# Edits to a minibinder against a PepSY-like domain protein

The target is a putative beta-lactamase-inhibitor-like PepSY-like domain-containing protein from Bacteroidota.

Target sequence: MKKIIFMLFAVTVISNTGWSQKLTADKIPATVQAAFKAKFPAATKVKWEKENKMEFEADFKFNGRKVSAGFDPNGKWLQTETEILVSALPEAVQASIKNHFANFKITDASSIQSGKKGNCFESEVKKGNESFDVLFTADGKILRQTKDTEDTHDEED

Starting binder sequence: QYLNDEEYAAALKRIIEKAQNPGNLELVIRELEELLKKVGSPEQQELVREIIQIFMAQAAKERAAQQ

This is the structural model for those sequences.
């Protein structure tokens, strides 16, 4: 799920909680709404969340793709994550997946632009019940790897 | 006479940044209205009008909160 990937990238330092609050547009600072409209004209199906005190996230459709974008409370753009086809991942990233995740299938891919870092790529890879969200540089270096626990069954007896 | 895309994007960003100061909303709205006169693209004109509405709604909320 793209929201999980985006939150992991945006929070990076401490929190793996995935805590977020869905917000109506009237709860979003006017400067953030205006900056969003200026950066993503004609975006549709816009849903807002507050990731933390310093970041508002919009999930939306733009140019036929699923997109997420983060802004600080002053409307400064932080990052954009755009869903892409698996075949659009750089060859170095695809090779890195084959090397580090043998026999995993690539189930999702995203391109990430960030104000602080250059372009990065994120992919979900899956083998049986194992699933990882993996962040790469364009040349295939793994920056972050997170195991997806949503498919784990709890033993409740 | 009309701004090119680069001049338009820079002017719009600069005006929106002024809205970080709450006392500037009326100024920001006026500057957006002046920007609208310098924009020739129908798509850009519509976008500027939408942004004006965002700040007008915020200004109305602030007036209501004072009463």
């Amino acid at each position: 799920m793209k929201k999980i990937i985006f939150m992991l990238f945006a929070v990076t330092v401490i929190s793996n909680t995935g805590w977020s609050q869905k917000l109506t547009a009237d709860k979003i600072p006017a400067t953030v709404q205006a900056a969003f409209k200026a950066k993503f004209p004609a975006a549709t199906k816009v849903k807002w969340e507050k990731e933390n005190k310093m970041e508002f996230e919009a999930d939306f459709k733009f140019n036929g793709r699923k997109v997420s974008a983060g802004f600080d409370p002053n409307g400064k753009w932080l990052q954009t994550e755009t869903e892409i086809l698996v075949s659009a991942l750089p060859e170095a990233v695809q090779a890195s997946i084959k090397n580090h995740f043998a026999n995993f299938k690539i189930t999702d891919a995203s391109s990430i632009q960030s104000g602080k870092k250059g372009n990065c790529f994120e992919s979900e890879v899956k083998k049986g019940n194992e699933s990882f969200d993996v962040l790469f540089t364009a040349d295939g270096k793994i920056l972050r790897q997170t195991k997806d626990t949503e498919d784990t069954h709890d033993e409740e007896d | 006479q009309y701004l090119n895309d680069e001049e338009y994007a820079a002017a719009l960003k600069r005006i929106i940044e002024k809205a970080q100061n709450p006392g500037n909303l009326e100024l920001v709205i006026r500057e957006l209205e002046e920007l609208l006169k310098k924009v020739g693209s129908p798509e850009q004109q519509e976008l500027v009008r939408e942004i004006i509405q965002i700040f007008m709604a915020q200004a109305a909320k602030e007036r209501a909160a004072q009463q």

All structures here are predicted, and every verdict on binding is computed from them rather than measured.

## K61→N

The first mutant puts asparagine in place of K61, a lysine on binder helix 3 that hydrogen-bonds to the backbone of target D26. Given this edit, predicted binding drops steeply.

N61 makes no lasting contact with the target, and binder I51 also loses its packing against target K37. Asparagine is probably too short to reach the backbone as lysine does. The starting design remains the current lead.

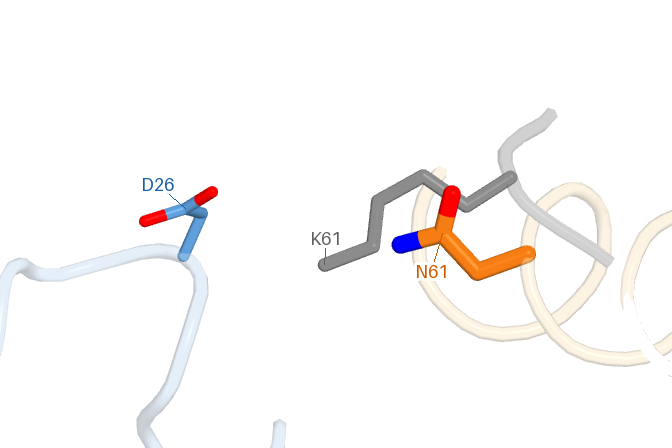
Binder K61→N beside target D26, with the old side chain in gray, the new one in orange and the target in blue. Dashes in these pictures mark polar contacts in a single prediction; a bond that most other predictions lack is treated as absent in the text.

## Q20→N

On binder helix 1, Q20 rests against target N74 and hydrogen-bonds to its backbone. Asparagine keeps the amide but is shorter by a methylene. For the Q20→N mutant, binding to the target is predicted to improve.

N20 preserves both interactions with N74, and adds packing and a hydrogen bond with target T31. The more compact residue seems to fit better between the target's helix and its neighbouring loop. This mutant becomes the current lead.

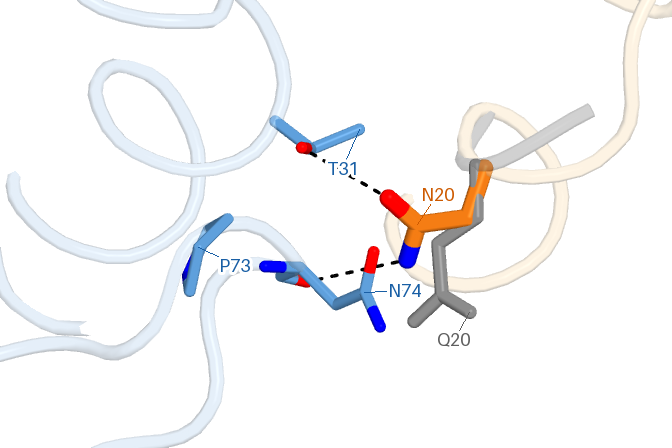
Binder Q20→N with target T31, P73 and N74.

## D5→E

This edit lengthens D5, an acidic residue on binder helix 1 with no persistent target contact. In this binder, D5→E greatly reduces predicted binding.

E5 carries the same charge and likewise stays clear of the target, so the contacts do not explain the loss. The current lead keeps D5.

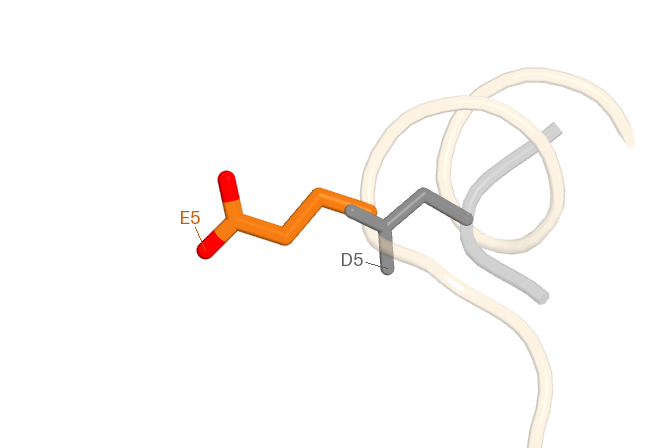
Binder D5→E, with no target residue near enough to draw.

## L12→E

L12, on binder helix 1, lies against target A38, and the edit exchanges its hydrocarbon tip for a carboxylate. The calculations indicate that L12→E strongly disfavors complex formation.

The mutant cannot be placed reliably on the target, so its contacts are unknown. A plausible cause is that the methyl group of A38 offers a charged group nothing in return for the water it must shed. Leucine stays.

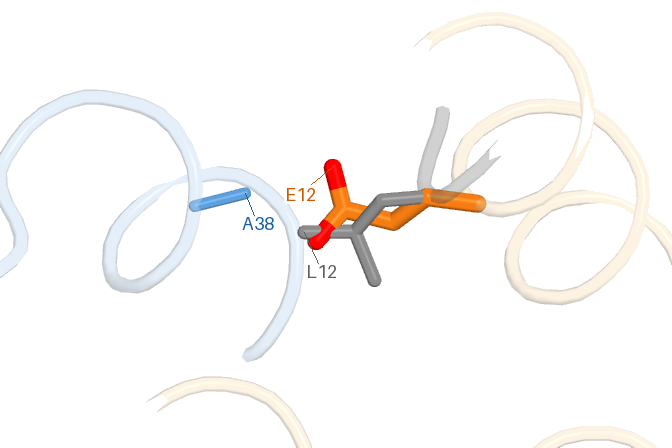
Binder L12→E next to target A38.

## L47→M

L47, on binder helix 3, sits against target K37 and P41. Once it is changed to methionine, the binder is expected to grip the target more loosely than the current lead does.

M47 touches the same residues, so the contacts alone give no explanation. A longer, more flexible chain may cost more to hold in place while gaining no new partner. The edit is dropped.

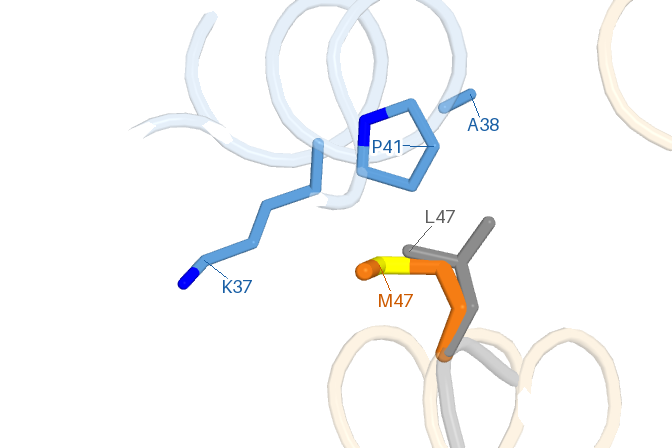
Binder L47→M with target K37, A38 and P41.

## A19→T

A19, on binder helix 1, only grazes target T31. Threonine adds a branch and a hydroxyl there. With A19→T, computed binding falls far below that of the current lead.

T19 forms a hydrogen bond to T31, and binder I54 picks up contact with target K37. However, binder N20 loses its packing and hydrogen bond with T31, along with its bond to the backbone of target N74. The larger residue appears to displace its neighbour, costing more than its own bond is worth. A19 is retained.

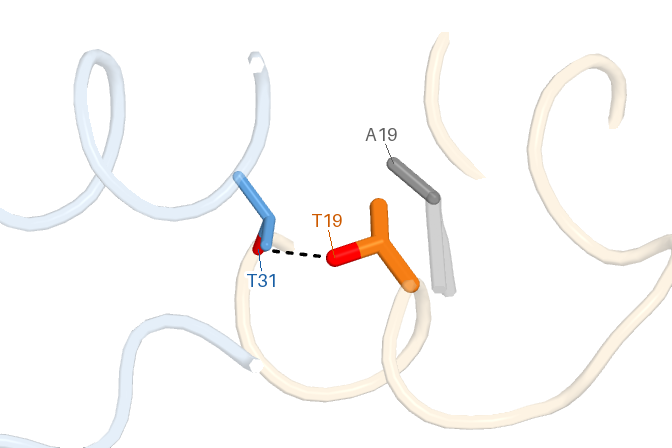
Binder A19→T beside target T31.

## L47→T

Binder L47, which leans on target K37 and P41, is now replaced by the smaller, more polar threonine. For this mutant, modelled binding improves.

T47 only brushes target K37, A38 and P41, so closer packing at this position does not account for the gain. Taken with the methionine result, this suggests that a short side chain lets the surrounding helix settle more comfortably on the target. The current lead now carries both Q20→N and L47→T.

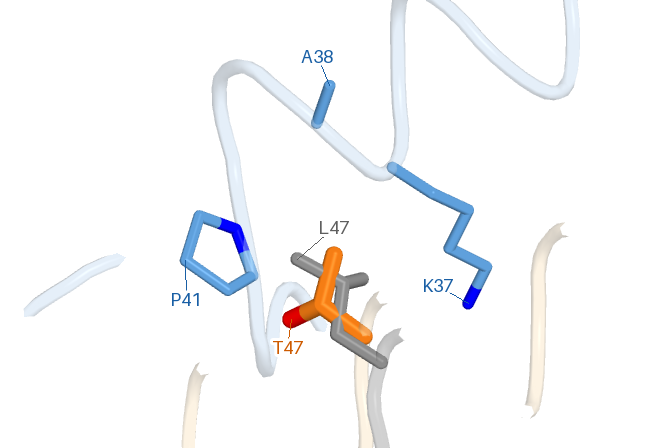
Binder L47→T with target K37, A38 and P41.

## F55→Q

The ring of F55, on binder helix 3, covers target A30, T31 and A34. Exchanging it for glutamine sharply reduces predicted binding.

Q55 makes only glancing contact with A30 and A34 and no longer reaches T31. These small target residues present a surface rich in methyl groups, which probably suits a flat phenyl ring much better than a flexible, polar amide. The current lead is unchanged.

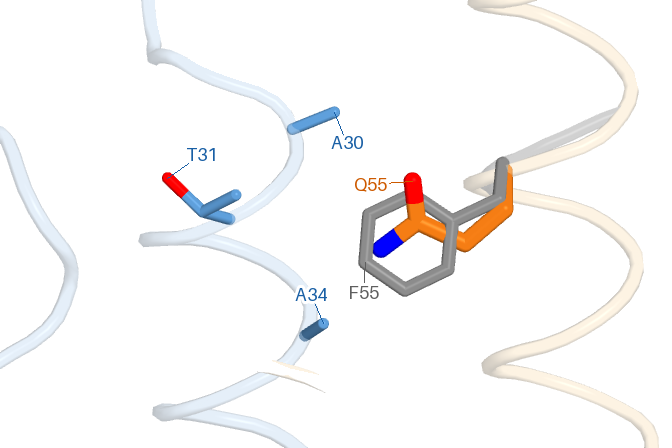
Binder F55→Q facing target A30, T31 and A34.

## I54→V

I54, on binder helix 3, contacts target A30 and Q33. Valine is one carbon smaller but still branched and nonpolar. The calculations indicate that I54→V is roughly neutral toward complex formation.

V54 keeps both partners and also meets target K37. Isoleucine's extra carbon thus seems dispensable, but removing it brings no clear advantage, and the current lead keeps I54.

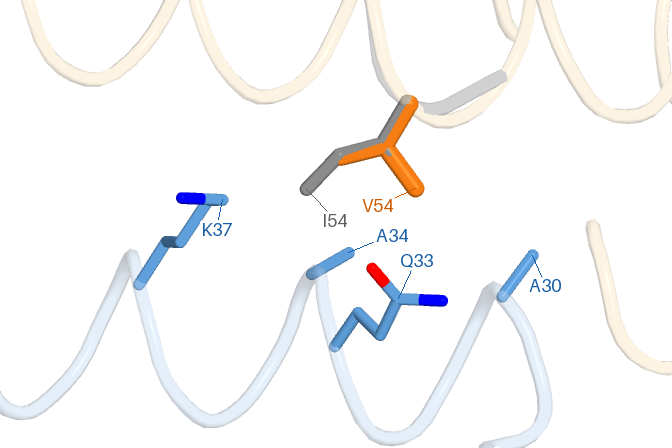
Binder I54→V among target A30, Q33, A34 and K37.

## L12→H

Here a polar imidazole ring replaces binder L12, the leucine that rests on target A38. Once L12→H is made, the binder is predicted to hold the target less tightly than the current lead does.

H12 still lies against A38, and binder I16 gains contact with target T31. The loss therefore probably reflects the chemistry of the contact, since histidine's ring nitrogens find no hydrogen-bond partner in an alanine side chain. The edit is not kept.

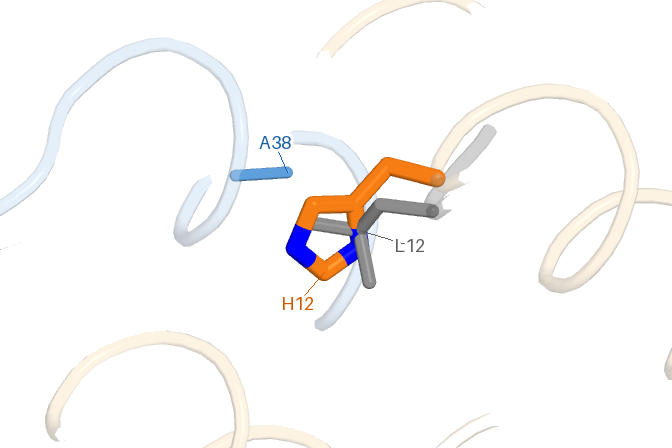
Binder L12→H next to target A38.

## E43→Q

In the current lead, E43 on binder helix 3 lies against P41 in a target loop. Glutamine removes the charge while preserving the shape. Given E43→Q, predicted binding stays about level.

Q43 rests on P41 too. The negative charge appears to matter little, as might be expected opposite an uncharged proline ring. E43 stays in place.

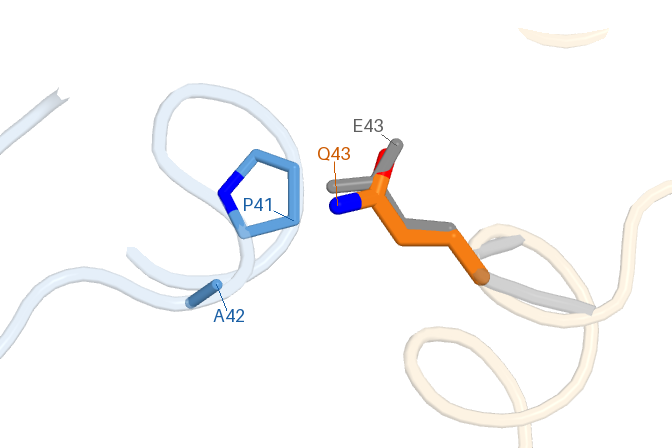
Binder E43→Q with target P41 and A42.

## E43→K

This edit reverses the charge of binder E43, the neighbour of target P41. For the E43→K mutant, computed binding persists essentially unchanged.

K43 has no stable contact with the target, while binder T47 now packs against P41. Either T47 compensates, or the contact from position 43 contributes little to begin with. Acidic, neutral and basic residues all fare alike here, and the current lead stands.

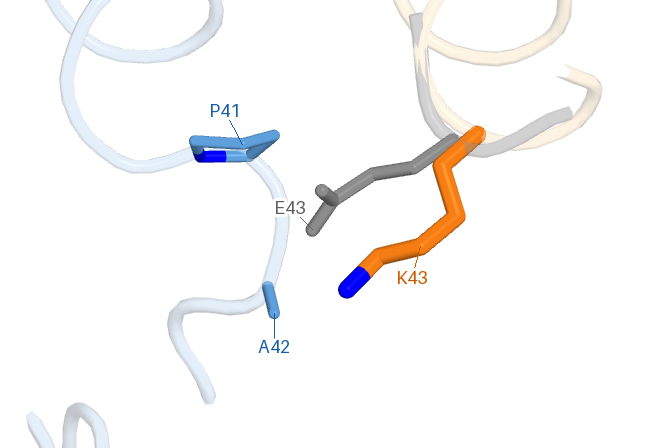
Binder E43→K with target P41 and A42.

## I54→Q

Glutamine now takes the place of binder I54, which packs against target A30 and Q33. In this binder, I54→Q severely reduces modelled binding.

No dependable arrangement of the complex emerges, so new contacts cannot be described. Because valine is tolerated and glutamine is not, the position probably needs a compact, nonpolar side chain to lie against the target helix. Isoleucine is retained.

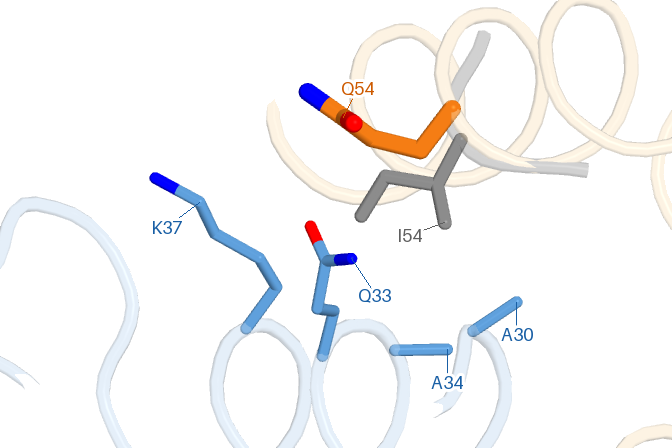
Binder I54→Q, with the mutant laid onto the earlier design's pose, near target A30, Q33, A34 and K37.

## K38→R

Binder K38, on helix 2, has no sustained contact with the target, and arginine preserves its positive charge. By calculation, K38→R neither favors nor disfavors complex formation appreciably.

R38 does not engage the target either, which is the likely reason that the exchange matters so little. It is not carried forward.

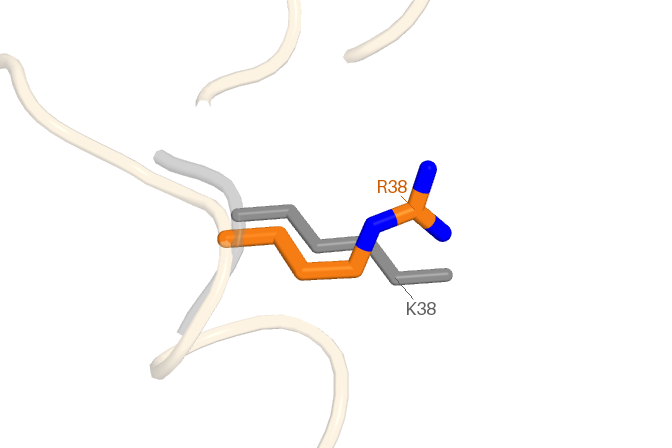
Binder K38→R, with no target residue close enough to show.

## K61→Y

In the current lead, binder K61 makes only light contact with target D26. With tyrosine in its place, the binder is expected to have a looser grip on the target.

Y61 finds no steady partner. Since asparagine also fares worse here, lysine's flexible reach or its positive charge near the acidic D26 may contribute more than the faint contact suggests. The current lead keeps K61.

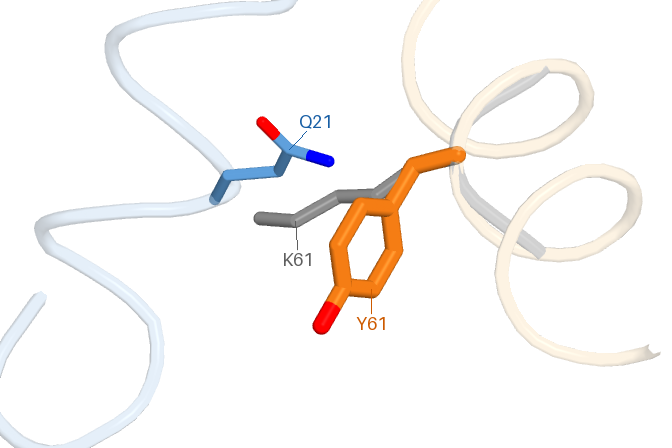
Binder K61→Y, with the old binder laid onto the new pose and target Q21 drawn.

## F55→W

This edit enlarges the aromatic ring of binder F55, which spans target A30, T31 and A34. Given F55→W, predicted binding drops by a wide margin.

W55 packs against A34 alone. The bulkier indole probably cannot lie along the helix as the phenyl ring does. Glutamine and tryptophan both give up coverage of this patch, which suggests that shape matters as well as hydrophobicity. Phenylalanine stays.

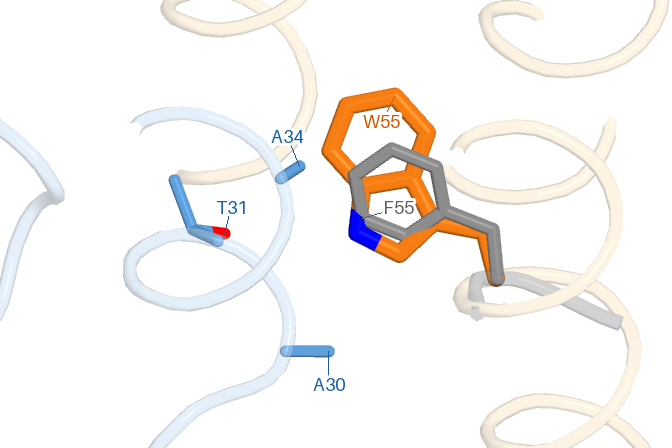
Binder F55→W facing target A30, T31 and A34.

## L12→F

Phenylalanine replaces binder L12, keeping the position opposite target A38 nonpolar while adding bulk. For the L12→F mutant, binding is predicted to deteriorate greatly.

F12 reaches target A34 as well as A38. But binder I16 loses its own contact with A34, and binder N20 loses its packing and hydrogen bond with target T31. The ring may act as a wedge that shifts the rest of helix 1. The current lead keeps leucine, which seems to combine a suitable size with a nonpolar surface.

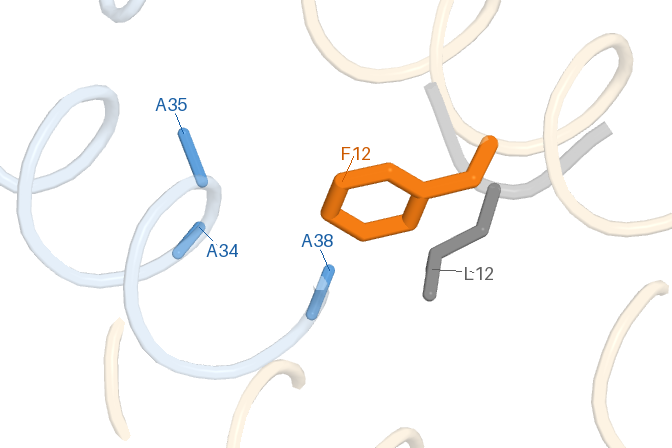
Binder L12→F with target A34, A35 and A38.

## N20→P

Binder N20 packs against target T31 and N74, with hydrogen bonds to T31 and to the backbone of N74. Its replacement, proline, has no hydrogen-bond donor. The calculations indicate that N20→P is about neutral toward complex formation.

P20 loses the hydrogen bonds but still nestles against both residues. Asparagine's advantage over glutamine may therefore owe more to a compact fit against T31 than to hydrogen bonding. The current lead keeps N20.

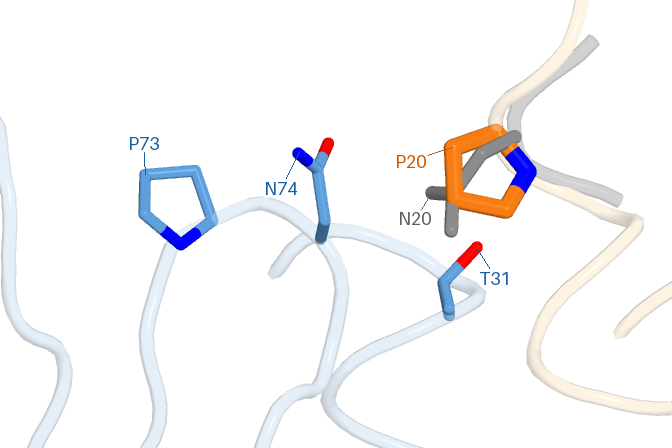
Binder N20→P with target T31, P73 and N74.

## The final design: Q20→N and L47→T

The best design overall carries Q20→N and L47→T. It is predicted to bind far better than the starting design, and its interface is modelled with confidence.

Final binder sequence: QYLNDEEYAAALKRIIEKANNPGNLELVIRELEELLKKVGSPEQQETVREIIQIFMAQAAKERAAQQ

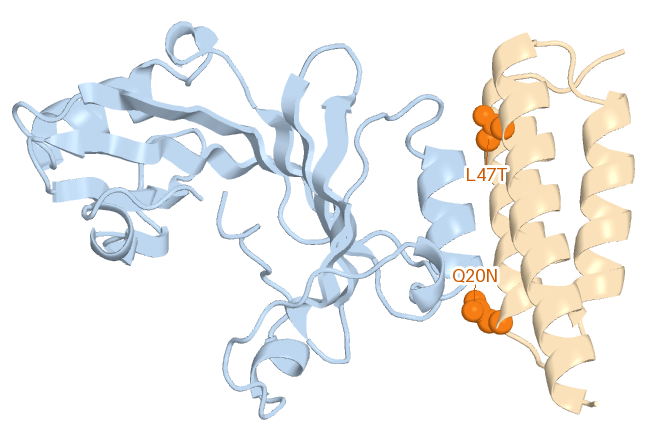
The whole final complex, with the target in pale blue, the binder in pale orange and the side chains changed by Q20→N and L47→T as orange spheres.

## What this target wants from a binder

The predictions favor closely sized, nonpolar side chains against the alanine-rich face of the target helix from A30 to A38. On the binder, that means leucine at 12 opposite target A38, isoleucine or valine at 54 against target A30 and Q33, and phenylalanine at 55 across target A30, T31 and A34. Binder I16, I51 and Q58 add packing along this helix, and binder E50 forms a salt bridge with target K37, though no edit tests these positions.

Around that core, the predictions favor compact residues. Asparagine or proline at binder position 20 touches both target T31 and N74, and threonine at 47 does better than leucine or methionine near target P41. Lysine is preferred at 61, near target D26. Binder position 43 accepts either charge or none, and position 38 takes lysine or arginine.

The changes the predictions disfavor are polar or charged residues in the nonpolar core, oversized rings at binder positions 12 and 55, and a threonine at 19 that gains a hydrogen bond at its neighbour's expense. They also disfavor glutamate in place of binder D5, for reasons the contacts do not reveal.